Scientist: How does a binder hold on to a site that combines exposed backbone, a nonpolar patch and acidic side chains? That is the problem posed by this HicB-like antitoxin domain-containing protein from Brachyspira. The binder is a nanobody, numbered sequentially along its chain.

Target: MKKNIETFVANIYKVKSGYNSTFYDFDGCVSAGKTLEETVNNSKVALQMHIDGMIEDGEKIPKASSLEKIIKETEDEPITRMLIEVKVSREKKKRIDITLDESLLKTIDNLSPNRSEFISLAAKNYISSYYK

Starting nanobody: EVQLLESGGGLVQPGGSLRLSCAASGFTFSDSAMSWVRQAPGKGPEWVSGIIAIGDATYYARSVEGRFTISRDNSKNTLYLQMNSLRAEDTAVYYCAKGKYRFSLSKGGRYDHRGQGTLVTVSS

Computed backbone of the complex, before any changes:
């Protein structure tokens, strides 16, 4: 499988209600969770959505900052830092309107925090099976 | 249809306080990332503060940290911005913005919808 996988650092902070995460390289890309595992999982989704949106808007994706730089420039010490892998896609995405059965949409939403990604993967899988 | 209606702006002296409100409808408010964005005359939009659904985690631009407080009331579908210790530099039209994505604050103009705005003028 071809990969444009890049890795960015999430700073994770303990807060009263759980954990918050931020990305040094992506201003505005944030996440949170009740547990560390939930926060990391949510951070992966948030980063992927943020990057996909930036690419759709024609923005350049910043180069990942080194951990050494991030440590030096972060005054508030996070409880941990995590390396988050993300796919950087150069394929152009287009916003469309579609109509789905309500029950199908509910099922998709229960299975995935990213409706568009779920539908895109399903379409890709169906296309693959079509050529079998 | 997504609708965002800001209110609470006005004229206030330096050092004063205002509380902005944003009434939201047409989407699941409690699941959304919401932000306040402001635009001063002749300048580009500036992200001010944001809140996400998970744990009501809040975030602030450096310029307003310690002076502004974002909050939401999901039972009323309403977003708030408490602005204290106001300065002339805070003069702007303040907009409520629904994030483009669940976990993305509305920085760099990345939002689904924005209201009409409410004018805040800080002047002697």
């Amino acid at each position: 499988m071809k990969k444009n996988i890049e890795t960015f650092v999430a700073n994770i902070y303990k807060v009263k209600s759980g954990y918050n995460s931020t990305f040094y390289d992506f201003d505005g890309c944030v996440s949170a969770g009740k547990t560390l595992e939930e926060t990391v999982n949510n951070s992966k989704v948030a980063l992927q959505m943020h990057i996909d949106g930036m690419i759709e808007d024609g923005e350049k994706i910043p180069k990942a900052s080194s951990l050494e730089k991030i440590i030096k420039e972060t005054e508030d010490e996070p409880i941990t830092r995590m390396l988050i892998e993300v796919k950087v896609s150069r394929e152009k995405k287009k916003r469309i309107d579609i109509t789905l059965d309500e029950s199908l949409l509910k099922t998709i939403d229960n299975l995935s925090p990213n409706r568009s990604e779920f539908i895109s993967l399903a379409a890709k899988n169906y296309i693959s099976s079509y050529y079998k | 249809e997504v609708q965002l209606l800001e209110s609470g702006g006005g004229l206030v002296q330096p050092g004063g306080s205002l509380r902005l409100s944003c009434a939201a409808s047409g989407f699941t408010f409690s699941d959304s990332a919401m932000s306040w964005v402001r635009q001063a005359p002749g300048k580009g939009p500036e992200w001010v503060s944001g809140i996400i659904a998970i744990g009501d985690a809040t975030y602030y631009a450096r310029s307003v940290e310690g002076r502004f407080t974002i909050s939401r009331d999901n039972s009323k579908n309403t977003l708030y911005l408490q602005m204290n210790s106001l300065r002339a530099e805070d003069t702007a039209v303040y907009y409520c913005a629904k994030g483009k994505y669940r976990f993305s604050l509305s920085k760099g103009g990345r939002y689904d919808h924005r209201g009409q705005g409410t004018l805040v003028t800080v002047s002697s």

Colleague: Every structure and binding outcome here is computed, not measured. Initially, the nanobody's CDR2 lies against the target's strand at V30 and S31, while CDR3 pairs with the target's backbone and reaches the helix carrying H50. Each trial mutates the best design so far, which we call the template.

Scientist: How does the I54T variant, in CDR2, bind compared with the template?

Colleague: It is predicted to bind more weakly. The isoleucine only grazes the target's A32 and N42, yet with threonine no reliable pose emerges. Even that light nonpolar contact may be useful.

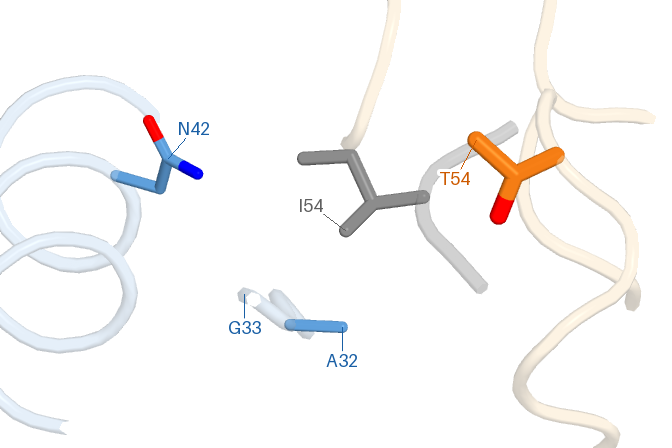
I54T laid onto the earlier pose near A32, G33 and N42, with the old side chain gray, the new one orange and target residues blue. Only one of the repeated predictions is pictured each time, with dashes for its possible hydrogen bonds; the text follows the consensus of the predictions, so the two can differ.

Scientist: Does I54D improve recognition of the target?

Colleague: No, predicted recognition worsens. Again the light contact with the target's A32 and N42 gives way to an uncertain placement. Both a neutral polar group and a charged one fall short, suggesting a preference for hydrocarbon here.

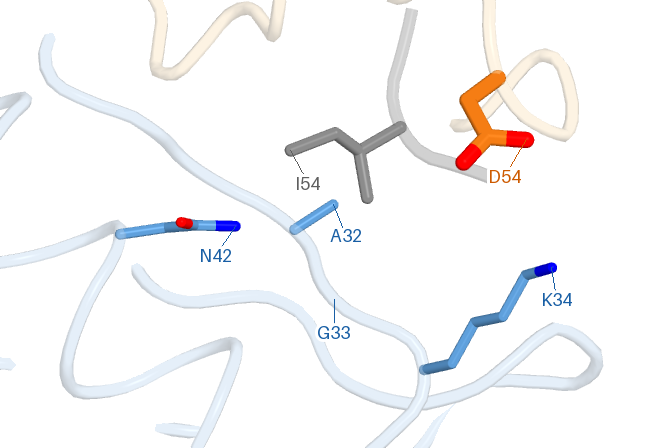
I54D beside the target's A32, G33, K34 and N42.

Scientist: Would I52H, also in CDR2, disrupt binding?

Colleague: Yes, binding is expected to suffer. The isoleucine rests against the target's V30 and S31, whereas the histidine variant cannot be placed with confidence. A polar ring is probably a poor substitute for an aliphatic group next to valine.

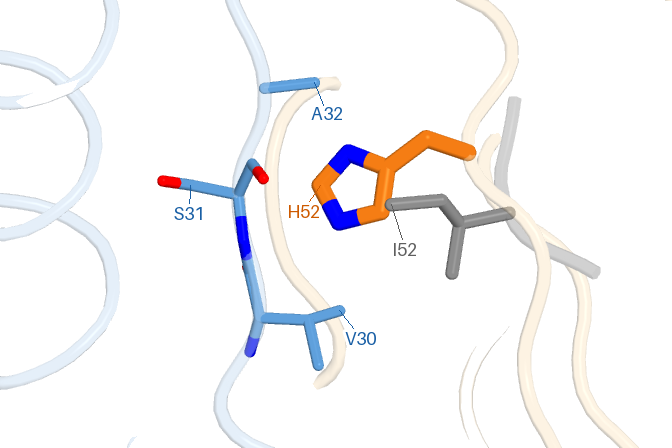
I52H with the target's V30, S31 and A32.

Scientist: Describe how S106P, in CDR3, compares with the template.

Colleague: It binds more tightly in the predictions, so S106P is carried forward. Neither serine nor proline makes a lasting target contact, so contacts don't explain the gain. Proline restricts the backbone and might steady the loop in its binding shape.

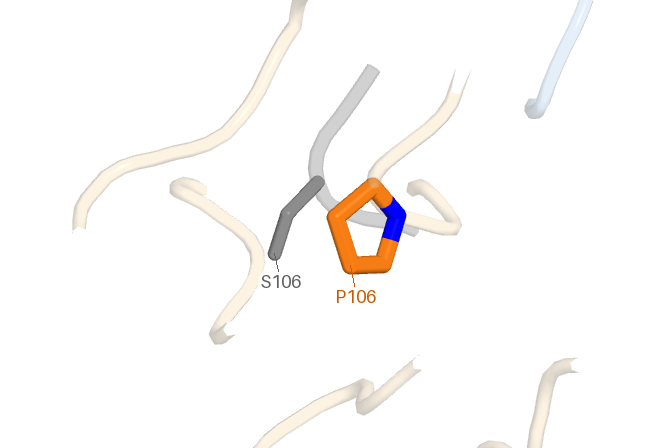
S106P in the nanobody, with no target residue near enough to draw.

Scientist: Does the neighbouring mutation L105Q confer better recognition?

Colleague: No, computed recognition is far worse. The leucine lies against the target's G28 and V30, and its backbone hydrogen-bonds to that of G28. With glutamine there is no dependable pose, perhaps because its amide would give up water for a largely nonpolar surface.

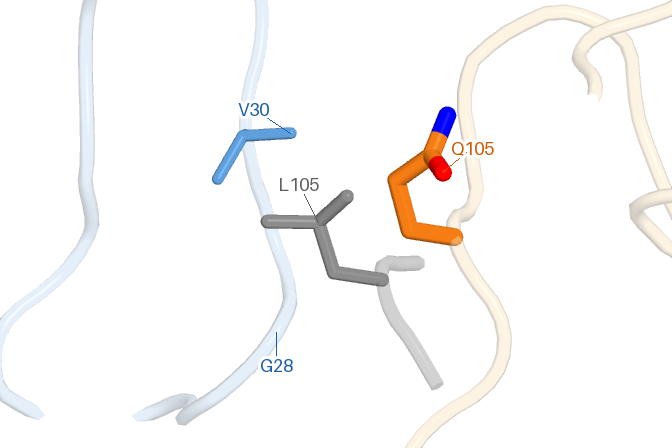
L105Q next to the target's G28 and V30.

Scientist: Would R110Y, in CDR3, disrupt binding?

Colleague: Yes, modelled binding weakens. Arginine forms a salt bridge with the target's E59, while tyrosine leans on the target's H50 instead. The new packing apparently fails to repay the lost charge pair.

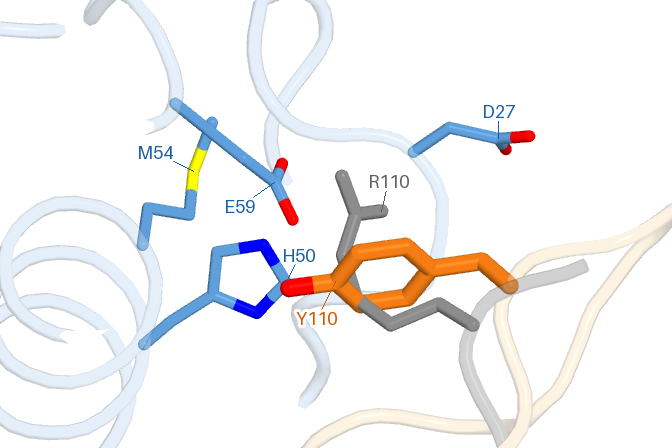
R110Y among the target's D27, H50, M54 and E59.

Scientist: How does the L105F variant bind relative to the template?

Colleague: Much more weakly, by prediction. Like leucine, phenylalanine touches the target's G28 and V30 and keeps the backbone bond to G28, so the contacts leave the loss unexplained. Taken with glutamine, it suggests that leucine's size and shape matter as well as its nonpolar character.

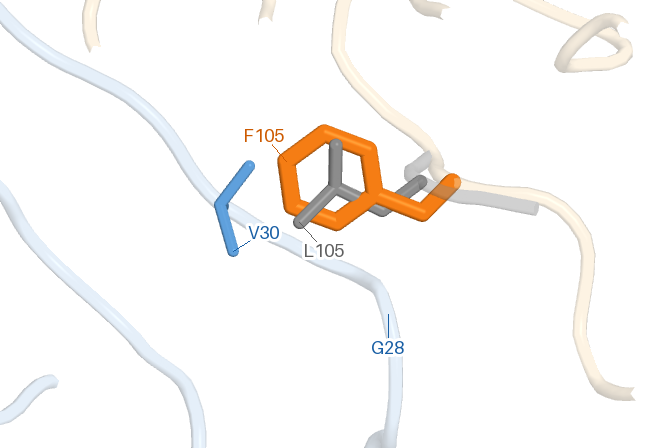
L105F beside the target's G28 and V30.

Scientist: Does Y59H, in CDR2, improve recognition?

Colleague: No, recognition is predicted to decline. Tyrosine sits against the target's N20 and V30 and hydrogen-bonds to the backbone of S31. Histidine retains the packing without that bond. Its ring is also smaller and more polar, so it may cover this strand surface less well.

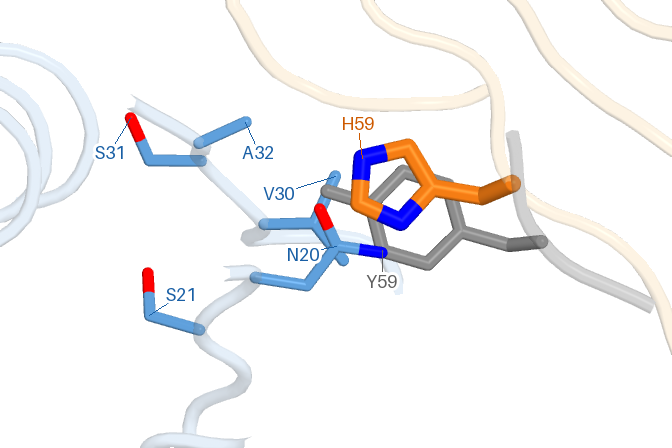
Y59H with the target's N20, V30 and S31.

Scientist: Would Y101W, in CDR3, disrupt binding?

Colleague: No, it enhances predicted binding and joins S106P in the template. Just before this mutation, the tyrosine rests only on the target's G53, whereas tryptophan spans H50, G53 and M54. Glycine leaves an open patch on the helix, which the broader ring plausibly covers better.

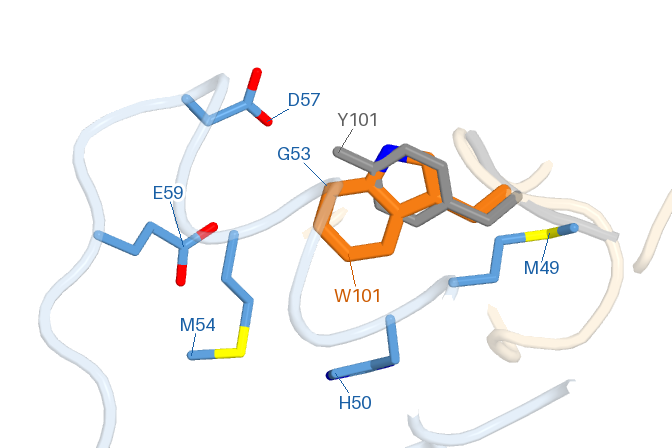
Y101W near the target's H50, G53 and M54.

Scientist: How does S104G, in the same loop, compare with this template?

Colleague: It is expected to bind far more weakly. Serine hydrogen-bonds to the target's H50, while glycine merely brushes G28. The nanobody's F103 and R110 also lose their hydrogen bonds to the target's backbone at V30 and D27, respectively. The serine may therefore help organize the loop around it.

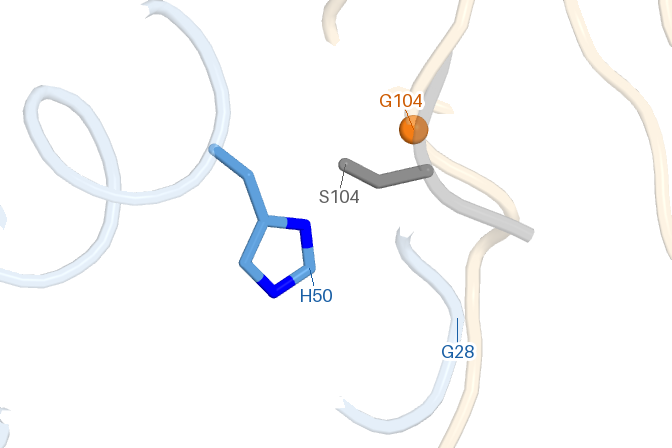
S104G with the target's G28 and H50.

Scientist: Does K100N, also in CDR3, confer better recognition?

Colleague: No, modelled recognition falls sharply. Lysine makes a salt bridge with the target's D57. Asparagine finds no stable partner, and the nanobody adopts a different pose. A short, neutral amide presumably cannot replace a charge pair that helps orient the loop.

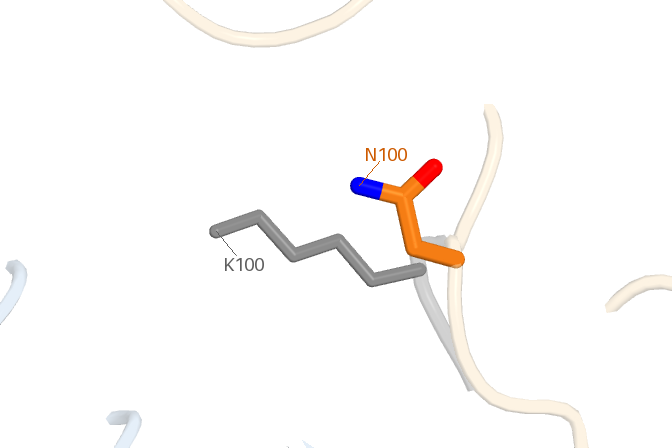
K100N with the old binder laid onto the new pose and no target residue near enough to draw.

Scientist: Would S104N disrupt binding?

Colleague: Yes, severely, in the predictions. Asparagine keeps serine's hydrogen bond to the target's H50 and even adds packing there. However, the nanobody's W101 loses the target's M54, and F103 and R110 again lose their bonds to the target's backbone. Bonding to H50 seems insufficient if the larger side chain unsettles its neighbours.

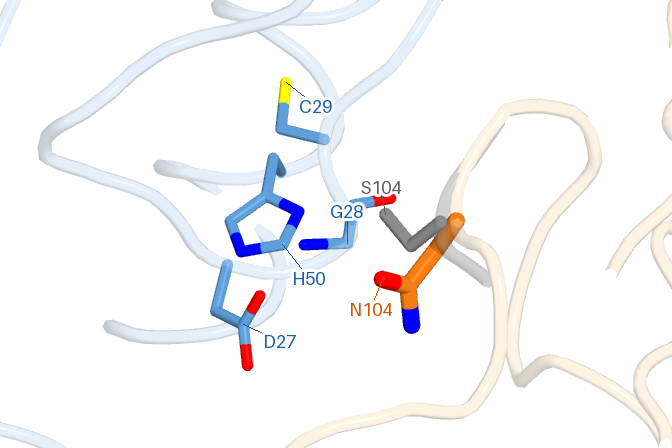
S104N among the target's D27, G28, C29 and H50.

Scientist: Describe how the S104I variant binds.

Colleague: Its computed binding is far weaker than the template's. The bond to the target's H50 disappears, and isoleucine just skims A46 in a shifted pose. The nanobody's I54, T58 and K100 lose their respective template contacts with the target's N42, N20 and D57. Together, these replacements suggest that the position needs both small size and a hydrogen-bonding group.

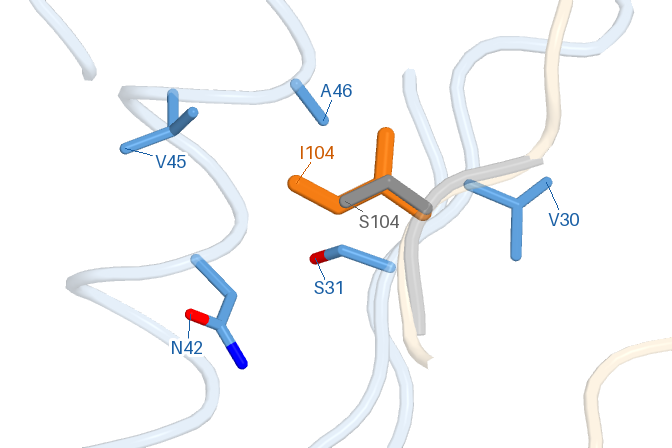
S104I with the old binder laid onto the new pose, near the target's N42, V45 and A46.

Scientist: Does F103I, next door, improve recognition?

Colleague: No, predicted recognition is much poorer. Phenylalanine nestles against the target's A46 and M49 while its backbone pairs with V30. Isoleucine hardly reaches V30, and the nanobody's R110 loses its bond to the target's D27 backbone. The ring probably fills a space that a shorter, branched side chain cannot, keeping the backbones aligned.

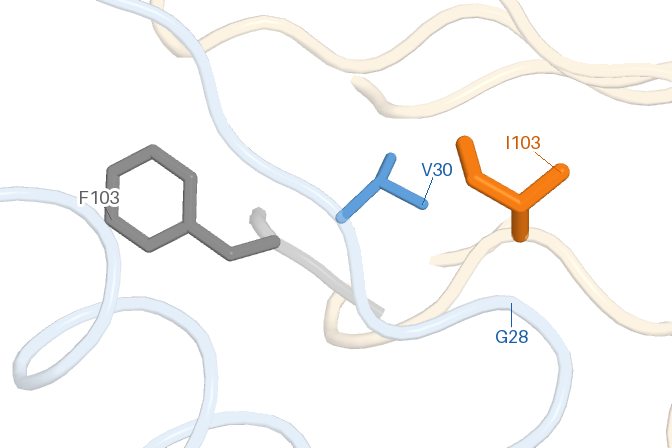
F103I with the old binder laid onto the new pose, beside the target's G28 and V30.

Scientist: Would I52Q, back in CDR2, disrupt binding?

Colleague: Yes, a large loss is predicted. Isoleucine's packing against the target's V30 and S31 gives way to no trustworthy pose. As with histidine, the likely trouble is polarity where a nonpolar side chain fits.

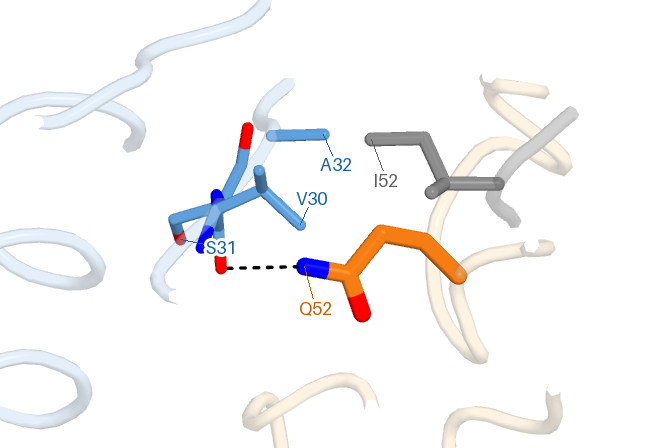
I52Q near the target's V30, S31 and A32.

Scientist: How does K107Y, in CDR3, compare with the template?

Colleague: It is modelled as binding far more weakly. Lysine lies along the target's D27 and G28 and forms a salt bridge with D27, whereas tyrosine makes only glancing contact with H50. The pose shifts, and the nanobody's I54, T58 and W101 lose their contacts with the target's N42, N20 and H50. This acidic loop appears to want a flexible, positive partner.

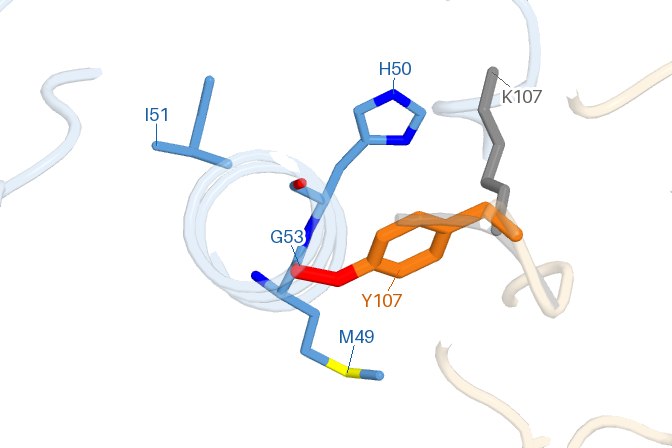
K107Y with the old binder laid onto the new pose, near the target's M49, H50 and G53.

Scientist: Does Y59F confer better recognition?

Colleague: Yes, predicted recognition improves, and the template takes on Y59F. Phenylalanine preserves the packing against the target's N20 and V30, although the bond to S31 goes, as does the one from the nanobody's R110 to the target's D27 backbone. No added contact explains the gain. Since histidine also lacks the S31 bond, a nonpolar ring seems to matter more here than the hydroxyl.

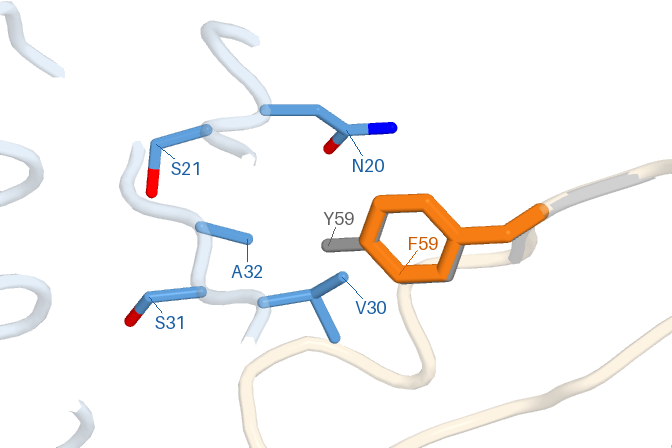
Y59F beside the target's N20, V30 and S31.

Scientist: Which design is best overall?

Colleague: The one carrying Y59F/Y101W/S106P. It is predicted to bind far better than the starting nanobody, with a confidently modelled interface.

Final nanobody: EVQLLESGGGLVQPGGSLRLSCAASGFTFSDSAMSWVRQAPGKGPEWVSGIIAIGDATFYARSVEGRFTISRDNSKNTLYLQMNSLRAEDTAVYYCAKGKWRFSLPKGGRYDHRGQGTLVTVSS

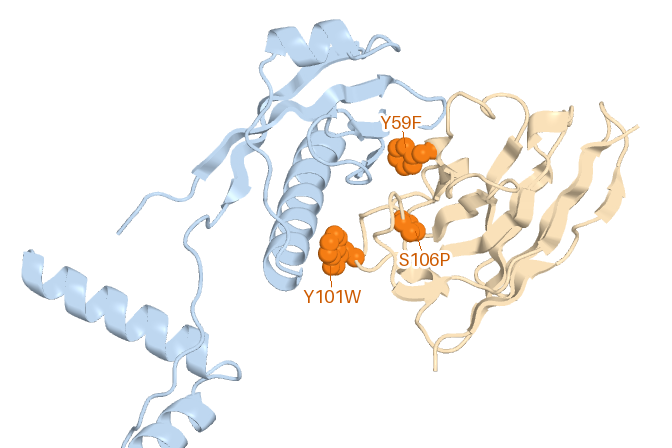
The whole final complex, with the target pale blue, the nanobody pale orange and the Y59F/Y101W/S106P side chains as orange spheres.

Scientist: So what does this target want from a binder?

Colleague: The predictions favor nonpolar cover for the target's strands, supplied by the nanobody's aliphatic I52 and I54 and aromatic F59. Against the target's helix, they favor the large rings of W101 and F103. The nanobody's F103 and L105 also pair with the target's backbone at V30 and G28, with the small hydroxyl-bearing S104 between them and P106 possibly stiffening the loop.

Around that core, they favor positive side chains at K100, K107 and R110, facing the target's D57, D27 and E59. In the final model, the framework's R62 also pairs with the target's E75 and D76, while the nanobody's E65 sits near the like charge of D76, though no trial probes either position.

What they disfavor is making the nonpolar positions polar, removing the CDR3 salt bridges, or changing side-chain size and shape at nanobody positions 103 to 105, even when the replacement keeps the same local contacts.